Editing a nanobody against a DUF3024 domain-containing protein

Target, a DUF3024 domain-containing protein from Gammaproteobacteria: MTVSKLEEMSDRIELAHQRVQKDFQDINPVVGLSRKMRDIGYDVDVIMIDCHSTKRRIILLLHDDSPNTVRYQFAFLDKDPGDQYEDISHQELSEQMLYDWMVSYFSKTNL

Starting nanobody, numbered sequentially like the target: QVQLVESGGGLVQAGGSLRLSCAASGRGVDKYNMGWFRQAPGKERDIVAAISKRGVITYYADSVKGRFTISRDNAKNTVYLQMNSLKPEDTAVYYCNANRELGGRGGGGSSWGQGTQVTVSS

All structures and binding changes here were computed, and none was checked by measurement.

The first mutant changed S to L at position 52, in CDR2. Of the two, the starting design was by far the better predicted binder. S52 had hydrogen-bonded to target E14 and rested against it, whereas the mutant had no reliable pose. Leucine is larger and lacks a hydroxyl, so it probably suited that carboxylate poorly.

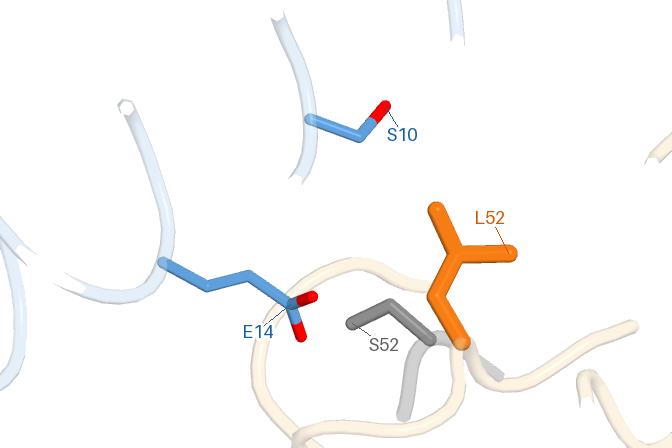
S52L beside target S10 and E14, with the old side chain gray, the new one orange and target residues blue. The close-ups each come from a single predicted structure, whose polar contacts are dashed; a bond that most other predictions lack is treated as absent in the text.

Next came two CDR2 edits, K to R at position 53 and R to S at position 54. Together they greatly hindered predicted binding. K53 had formed salt bridges with target E7 and D11, and R54 with D11 and E14. No dependable complex emerged. Serine removed a positive charge facing an acidic helix, a plausible cause, though neither edit was isolated.

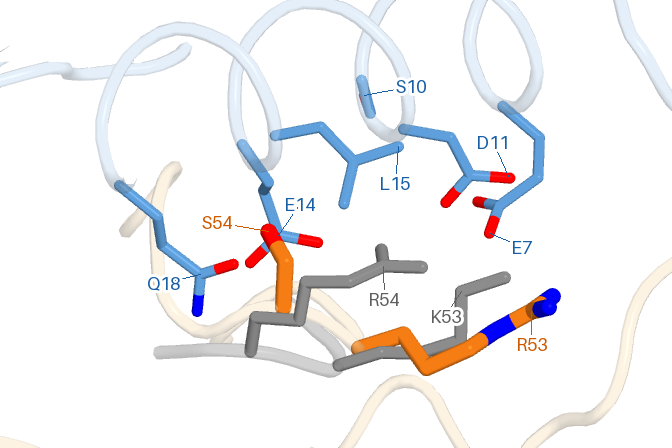
K53R and R54S laid onto the earlier pose, near target E7, D11 and E14.

The mutant with I to V at position 57, in CDR2, was expected to bind far less tightly than the starting design. I57 had nestled among target S10, I13, E14, V31 and G32, between helix and strand. Valine is just one carbon smaller, yet the pose became uncertain, suggesting that this site needed a close fit.

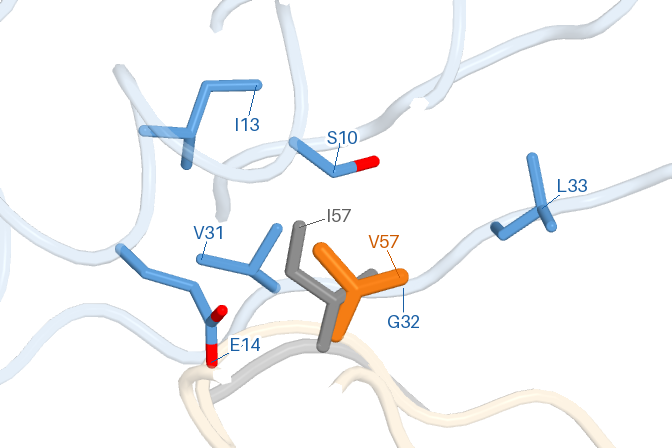
I57V laid onto the earlier pose, near target S10, I13 and V31.

Changing N to D at position 99, in CDR3, seemed not to matter for predicted binding. Neither residue made lasting contact with the target, so the added charge presumably had little to act on. The starting design remained the best so far.

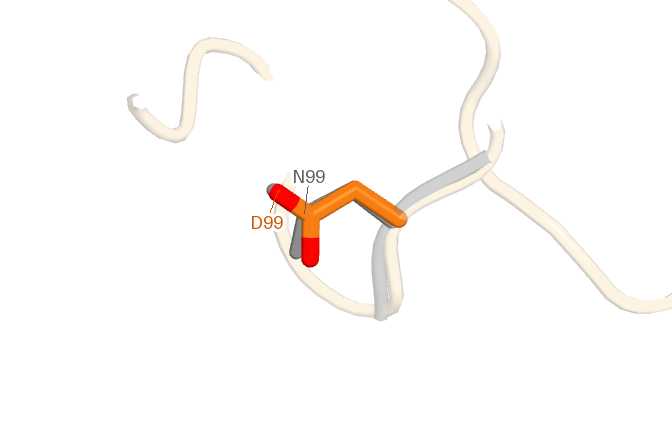
N99D, with no target residue close enough to draw.

With R to Y at position 54, the nanobody bound much worse in the model. Besides its two salt bridges, R54 had lain against target E14, L15 and Q18. The mutant could not be placed with confidence. Tyrosine offers bulk but, like serine, no positive charge, which pointed to the salt bridges as important.

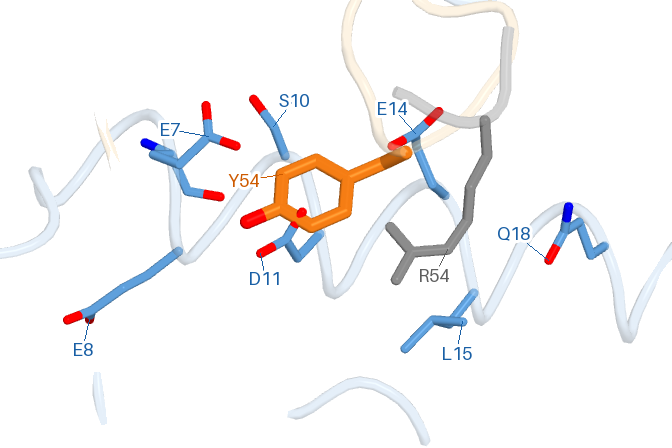
R54Y laid onto the earlier pose, near target D11, E14, L15 and Q18.

The following mutant combined V to N at position 56 with Y to F at position 59, both in CDR2. Its expected binding was far weaker, and its pose unresolved. V56 had touched target E14, H17 and V31, and Y59 target L33 and R35. Polar asparagine may have suited the partly nonpolar site poorly, but the edits' effects could not be separated.

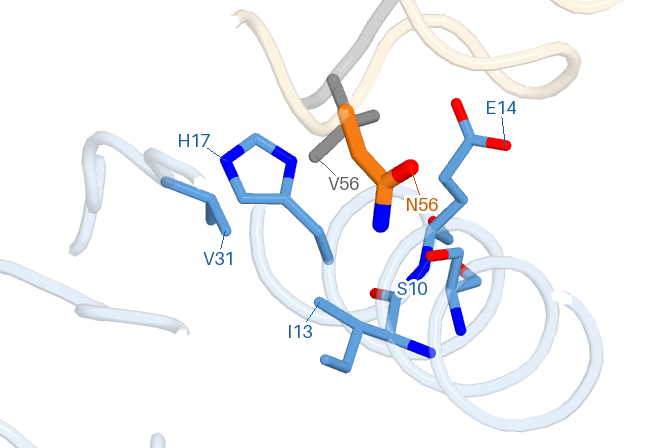
V56N laid onto the earlier pose, near target E14, H17 and V31.

Then came Y to D at position 59 alone. Between this mutant and the starting design, the prediction favored the mutant, which became the best design so far. D59 kept the contact with target L33 but lost that with R35, while binder E101 came near the like-charged target E7. These contacts did not explain the gain. Target R35 and K36 might favor a nearby acid, but D59 formed no salt bridge.

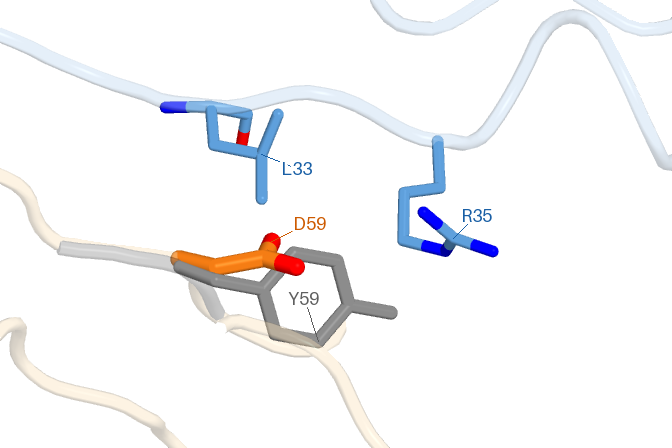
Y59D beside target L33 and R35.

On that background, M to F at position 34, in CDR1, was paired with N to D at position 99. The pair helped predicted binding, and both edits were carried forward. Neither position steadily touched the target before or after. N99D had been neutral in the starting design, so F34 was the likelier contributor, perhaps through packing within the nanobody, though it was never tested alone.

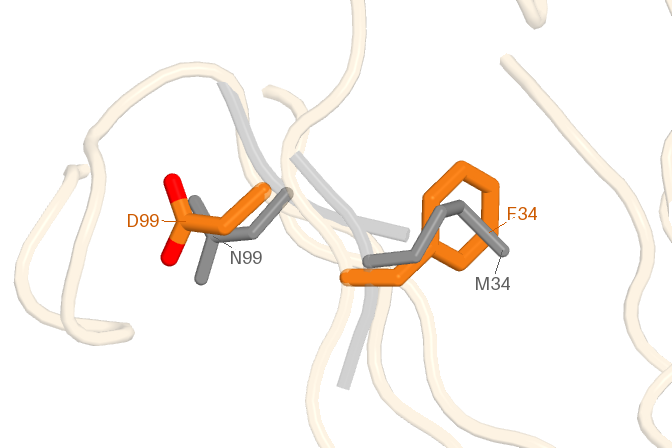
M34F and N99D, with no target residue close enough to draw.

The mutant with I to Y at position 57 was predicted to bind far more weakly than the best design so far. Isoleucine had fitted against target S10, I13, E14, V31 and L33, and tyrosine gave no trustworthy pose. With both a smaller and a larger residue faring badly, the site appeared selective for shape.

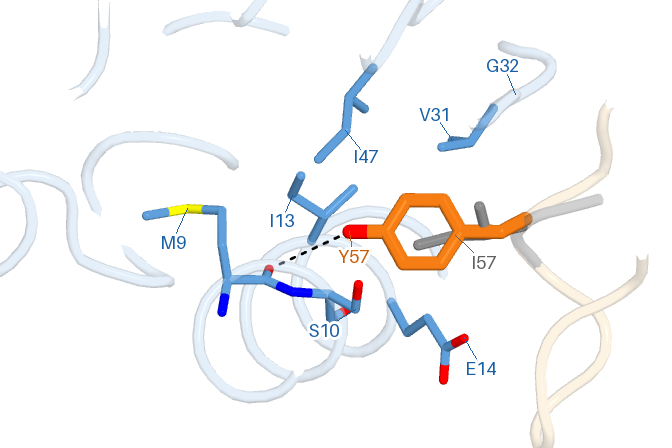
I57Y near target S10, I13, V31 and I47.

Changing G to V at position 55, in CDR2, along with I to M at position 57 appeared to hurt binding severely in the model. G55 had made a backbone hydrogen bond to target E14, and the mutant found no convincing pose. Valine restricts the backbone and methionine lacks isoleucine's branching, so either could have disturbed the fit.

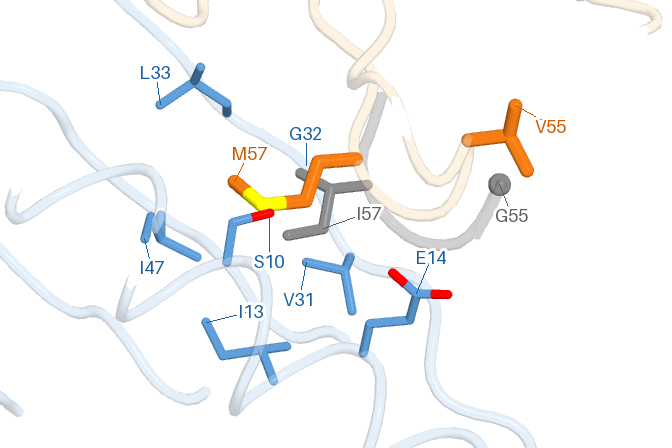
G55V and I57M near target I13, E14 and V31.

Two CDR3 edits followed, G to A at position 103 and G to P at position 108. This mutant bound better in the prediction and became the best design so far. G103 had only grazed target R35, whereas A103 packed against it, and binder E101 gained a hydrogen bond to the backbone of target S4. Position 108 stayed out of steady contact. Replacing glycines may also have stiffened the loop, but neither edit could be credited alone.

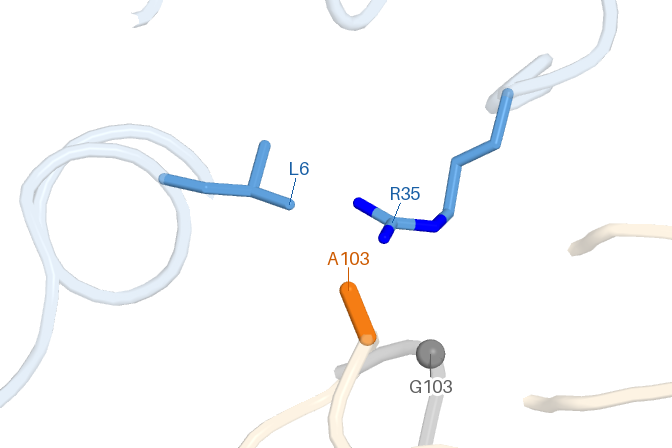
G103A beside target L6 and R35.

The next mutant carried D to G at position 59 and A to N at position 103. It was expected to show much weaker binding than the best design so far. G59 scarcely reached target L33, and N103 traded packing on target R35 for a backbone hydrogen bond to it. The new bond apparently did not make up for the thinner packing.

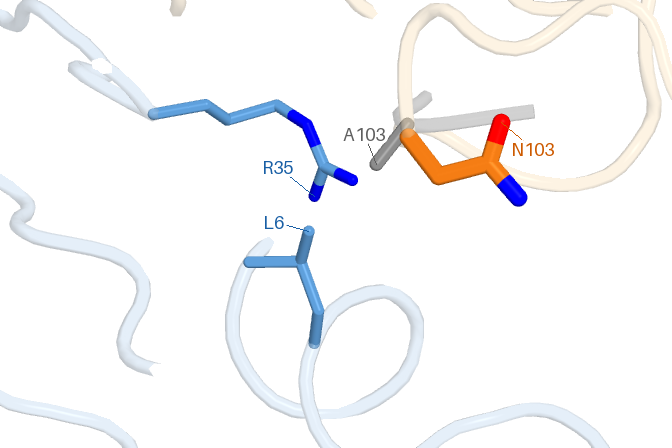
A103N beside target L6 and R35.

V to T at position 56 was then combined with L to H at position 102, in CDR3. The best design so far was much the stronger predicted binder of the two. T56 kept valine's contacts and added a hydrogen bond to target E14. H102, however, touched only target V3, giving up leucine's packing on L33 and backbone hydrogen bond to E7. Binder E101 also lost its bonds to target S4. Disruption of CDR3 was a plausible, though not isolated, cause.

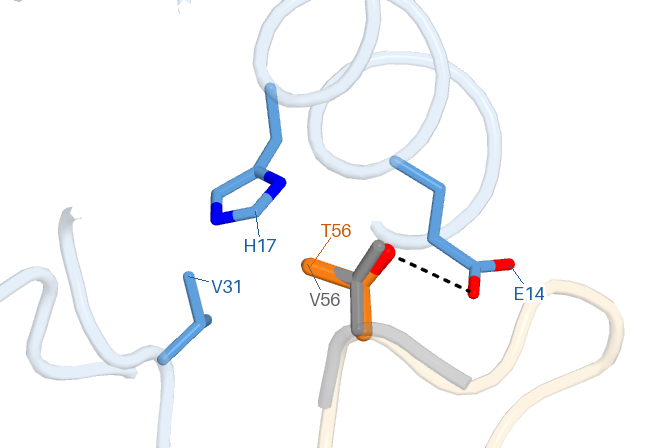
V56T beside target E14, H17 and V31.

Pairing K to R at position 53 with G to V at position 55 sharply hindered computed binding. No reliable pose remained to show K53's salt bridges to target E7 and D11, or G55's bond to E14. Arginine preserved the charge, so shape or backbone strain seemed likelier causes, with the responsible edit unknown.

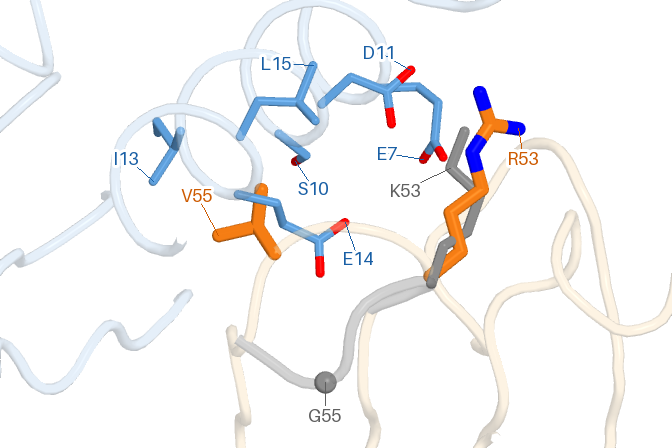
K53R and G55V laid onto the earlier pose, near target E7, D11 and E14.

The mutant with A to P at position 103 was expected to bind less tightly than the best design so far. Proline hardly touched target R35, and binder L102 left target E7 and L33 for L6. Binder R105 gained a salt bridge to target D45 but approached the like-charged R38. Proline's rigid backbone probably redirected the loop.

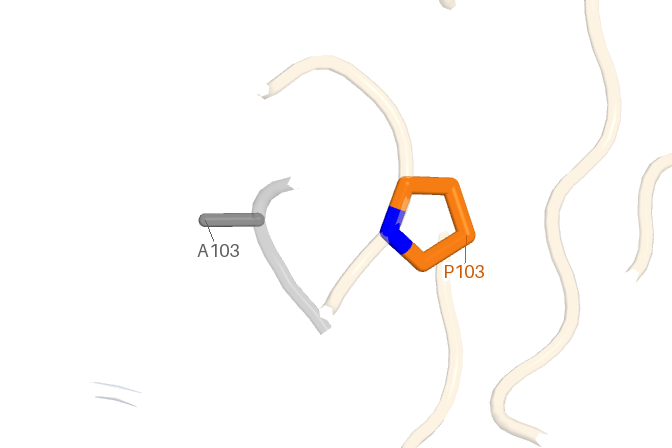
A103P, with the old binder laid onto the new pose and no target residue close enough to draw.

Changing G to R at position 55 seemed very harmful to predicted binding. The backbone hydrogen bond to target E14 survived and no salt bridge appeared, so the contacts left the loss unexplained. This turn may need a backbone shape that glycine adopts most easily.

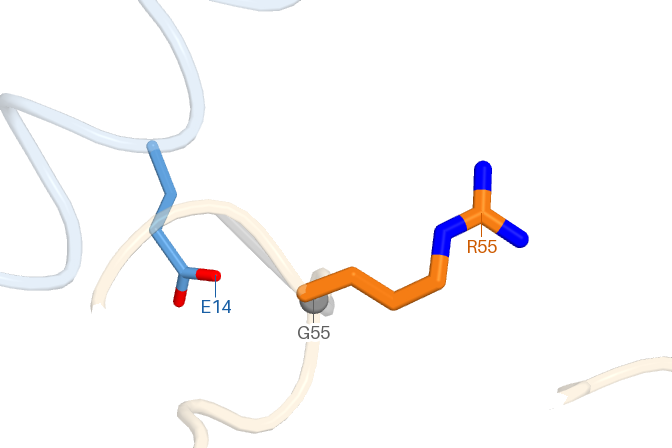
G55R beside target E14.

With N to R at position 33, in CDR1, modelled binding was worse. N33 had hydrogen-bonded to target E7, but arginine made no lasting contact, and binder E101 lost its bonds to target S4. Despite its complementary charge, arginine was probably too long to take over asparagine's role.

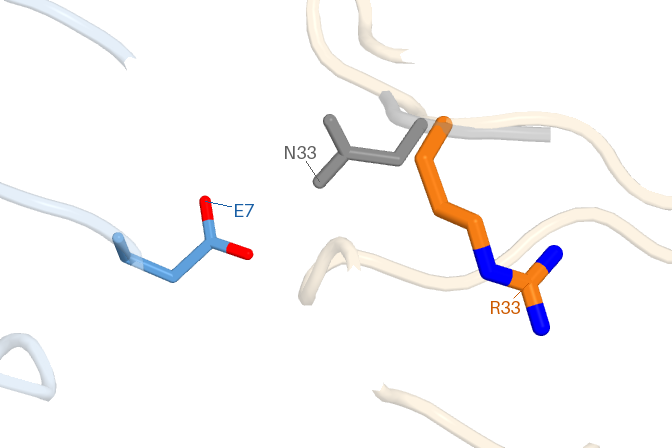
N33R beside target E7.

Another mutant joined S to T at position 52 with G to Y at position 55. Its predicted binding fell far below that of the best design so far, and its pose was uncertain. Both original residues had hydrogen-bonded to target E14. Threonine kept a hydroxyl, but added bulk at either position could have crowded the turn.

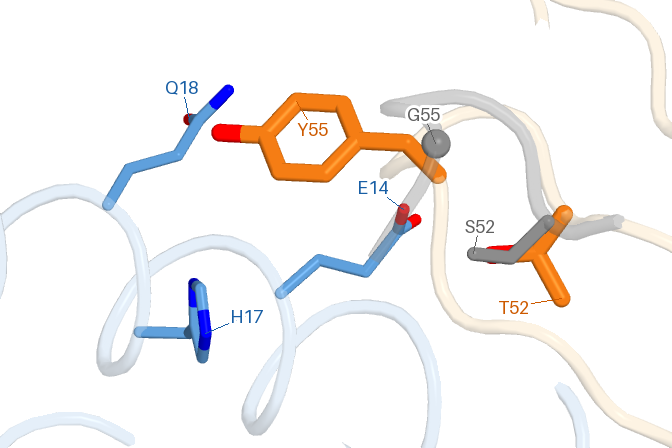
S52T and G55Y laid onto the earlier pose, near target E14, H17 and Q18.

V to R at position 56 came with D to E at position 59. The prediction strongly favored the best design so far over this mutant, which had no dependable pose. V56 had sat against target E14, H17 and V31, and D59 against L33. Both replacements were longer and may have fitted poorly, but their effects were inseparable.

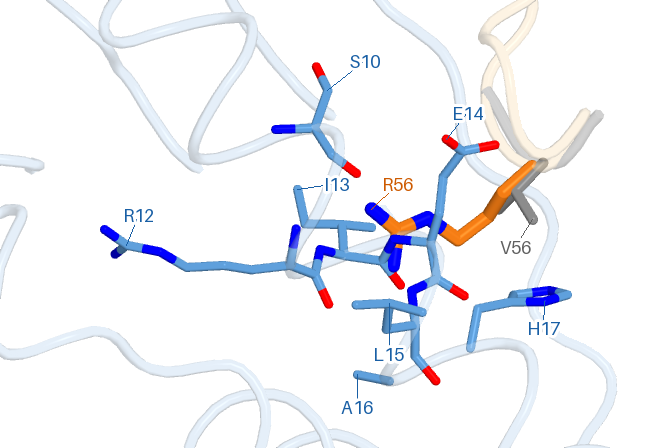
V56R laid onto the earlier pose, near target I13, E14 and H17.

The best design overall carried M34F, Y59D, N99D, G103A and G108P. It had a confidently modelled interface and was predicted to bind far better than the start.

Final design: QVQLVESGGGLVQAGGSLRLSCAASGRGVDKYNFGWFRQAPGKERDIVAAISKRGVITDYADSVKGRFTISRDNAKNTVYLQMNSLKPEDTAVYYCNADRELAGRGGPGSSWGQGTQVTVSS

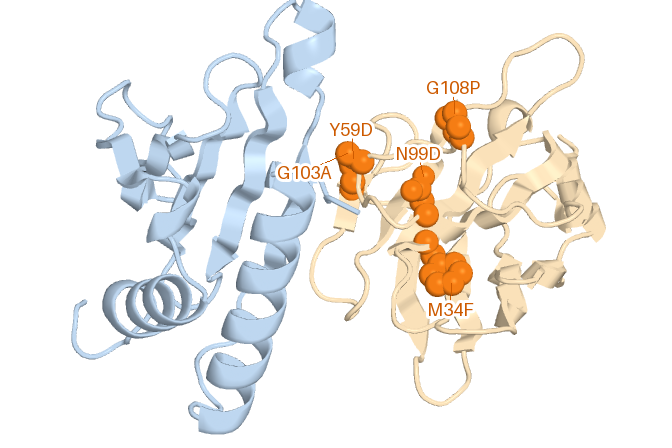
The final complex, with the target pale blue, the binder pale orange and side chains that differ from the start as orange spheres.

Against this target, the predictions favored keeping the CDR2 core intact. Binder K53 and R54 supplied positive charge to the acidic helix face of E7, D11 and E14, while small S52, flexible G55 and compact V56 gathered around target E14. Isoleucine at 57 fitted between helix and strand, and the backbone of binder T58 paired with target V31 and L33.

Around that core, the models preferred a short hydrogen-bonding asparagine at 33 for target E7, aspartate at 59 and leucine at 102 against target L33, and alanine at 103 against target R35. Binder E101 bonded to target S4, and framework D62 paired with target K36. The gains came from edits at the interface's edge or outside it, including F34 and P108, each tested only alongside another edit. The predictions argued against removing the charge at 54, resizing 57, enlarging 52 or 55, placing proline at 103, or adding arginine merely because an acidic target residue lay nearby.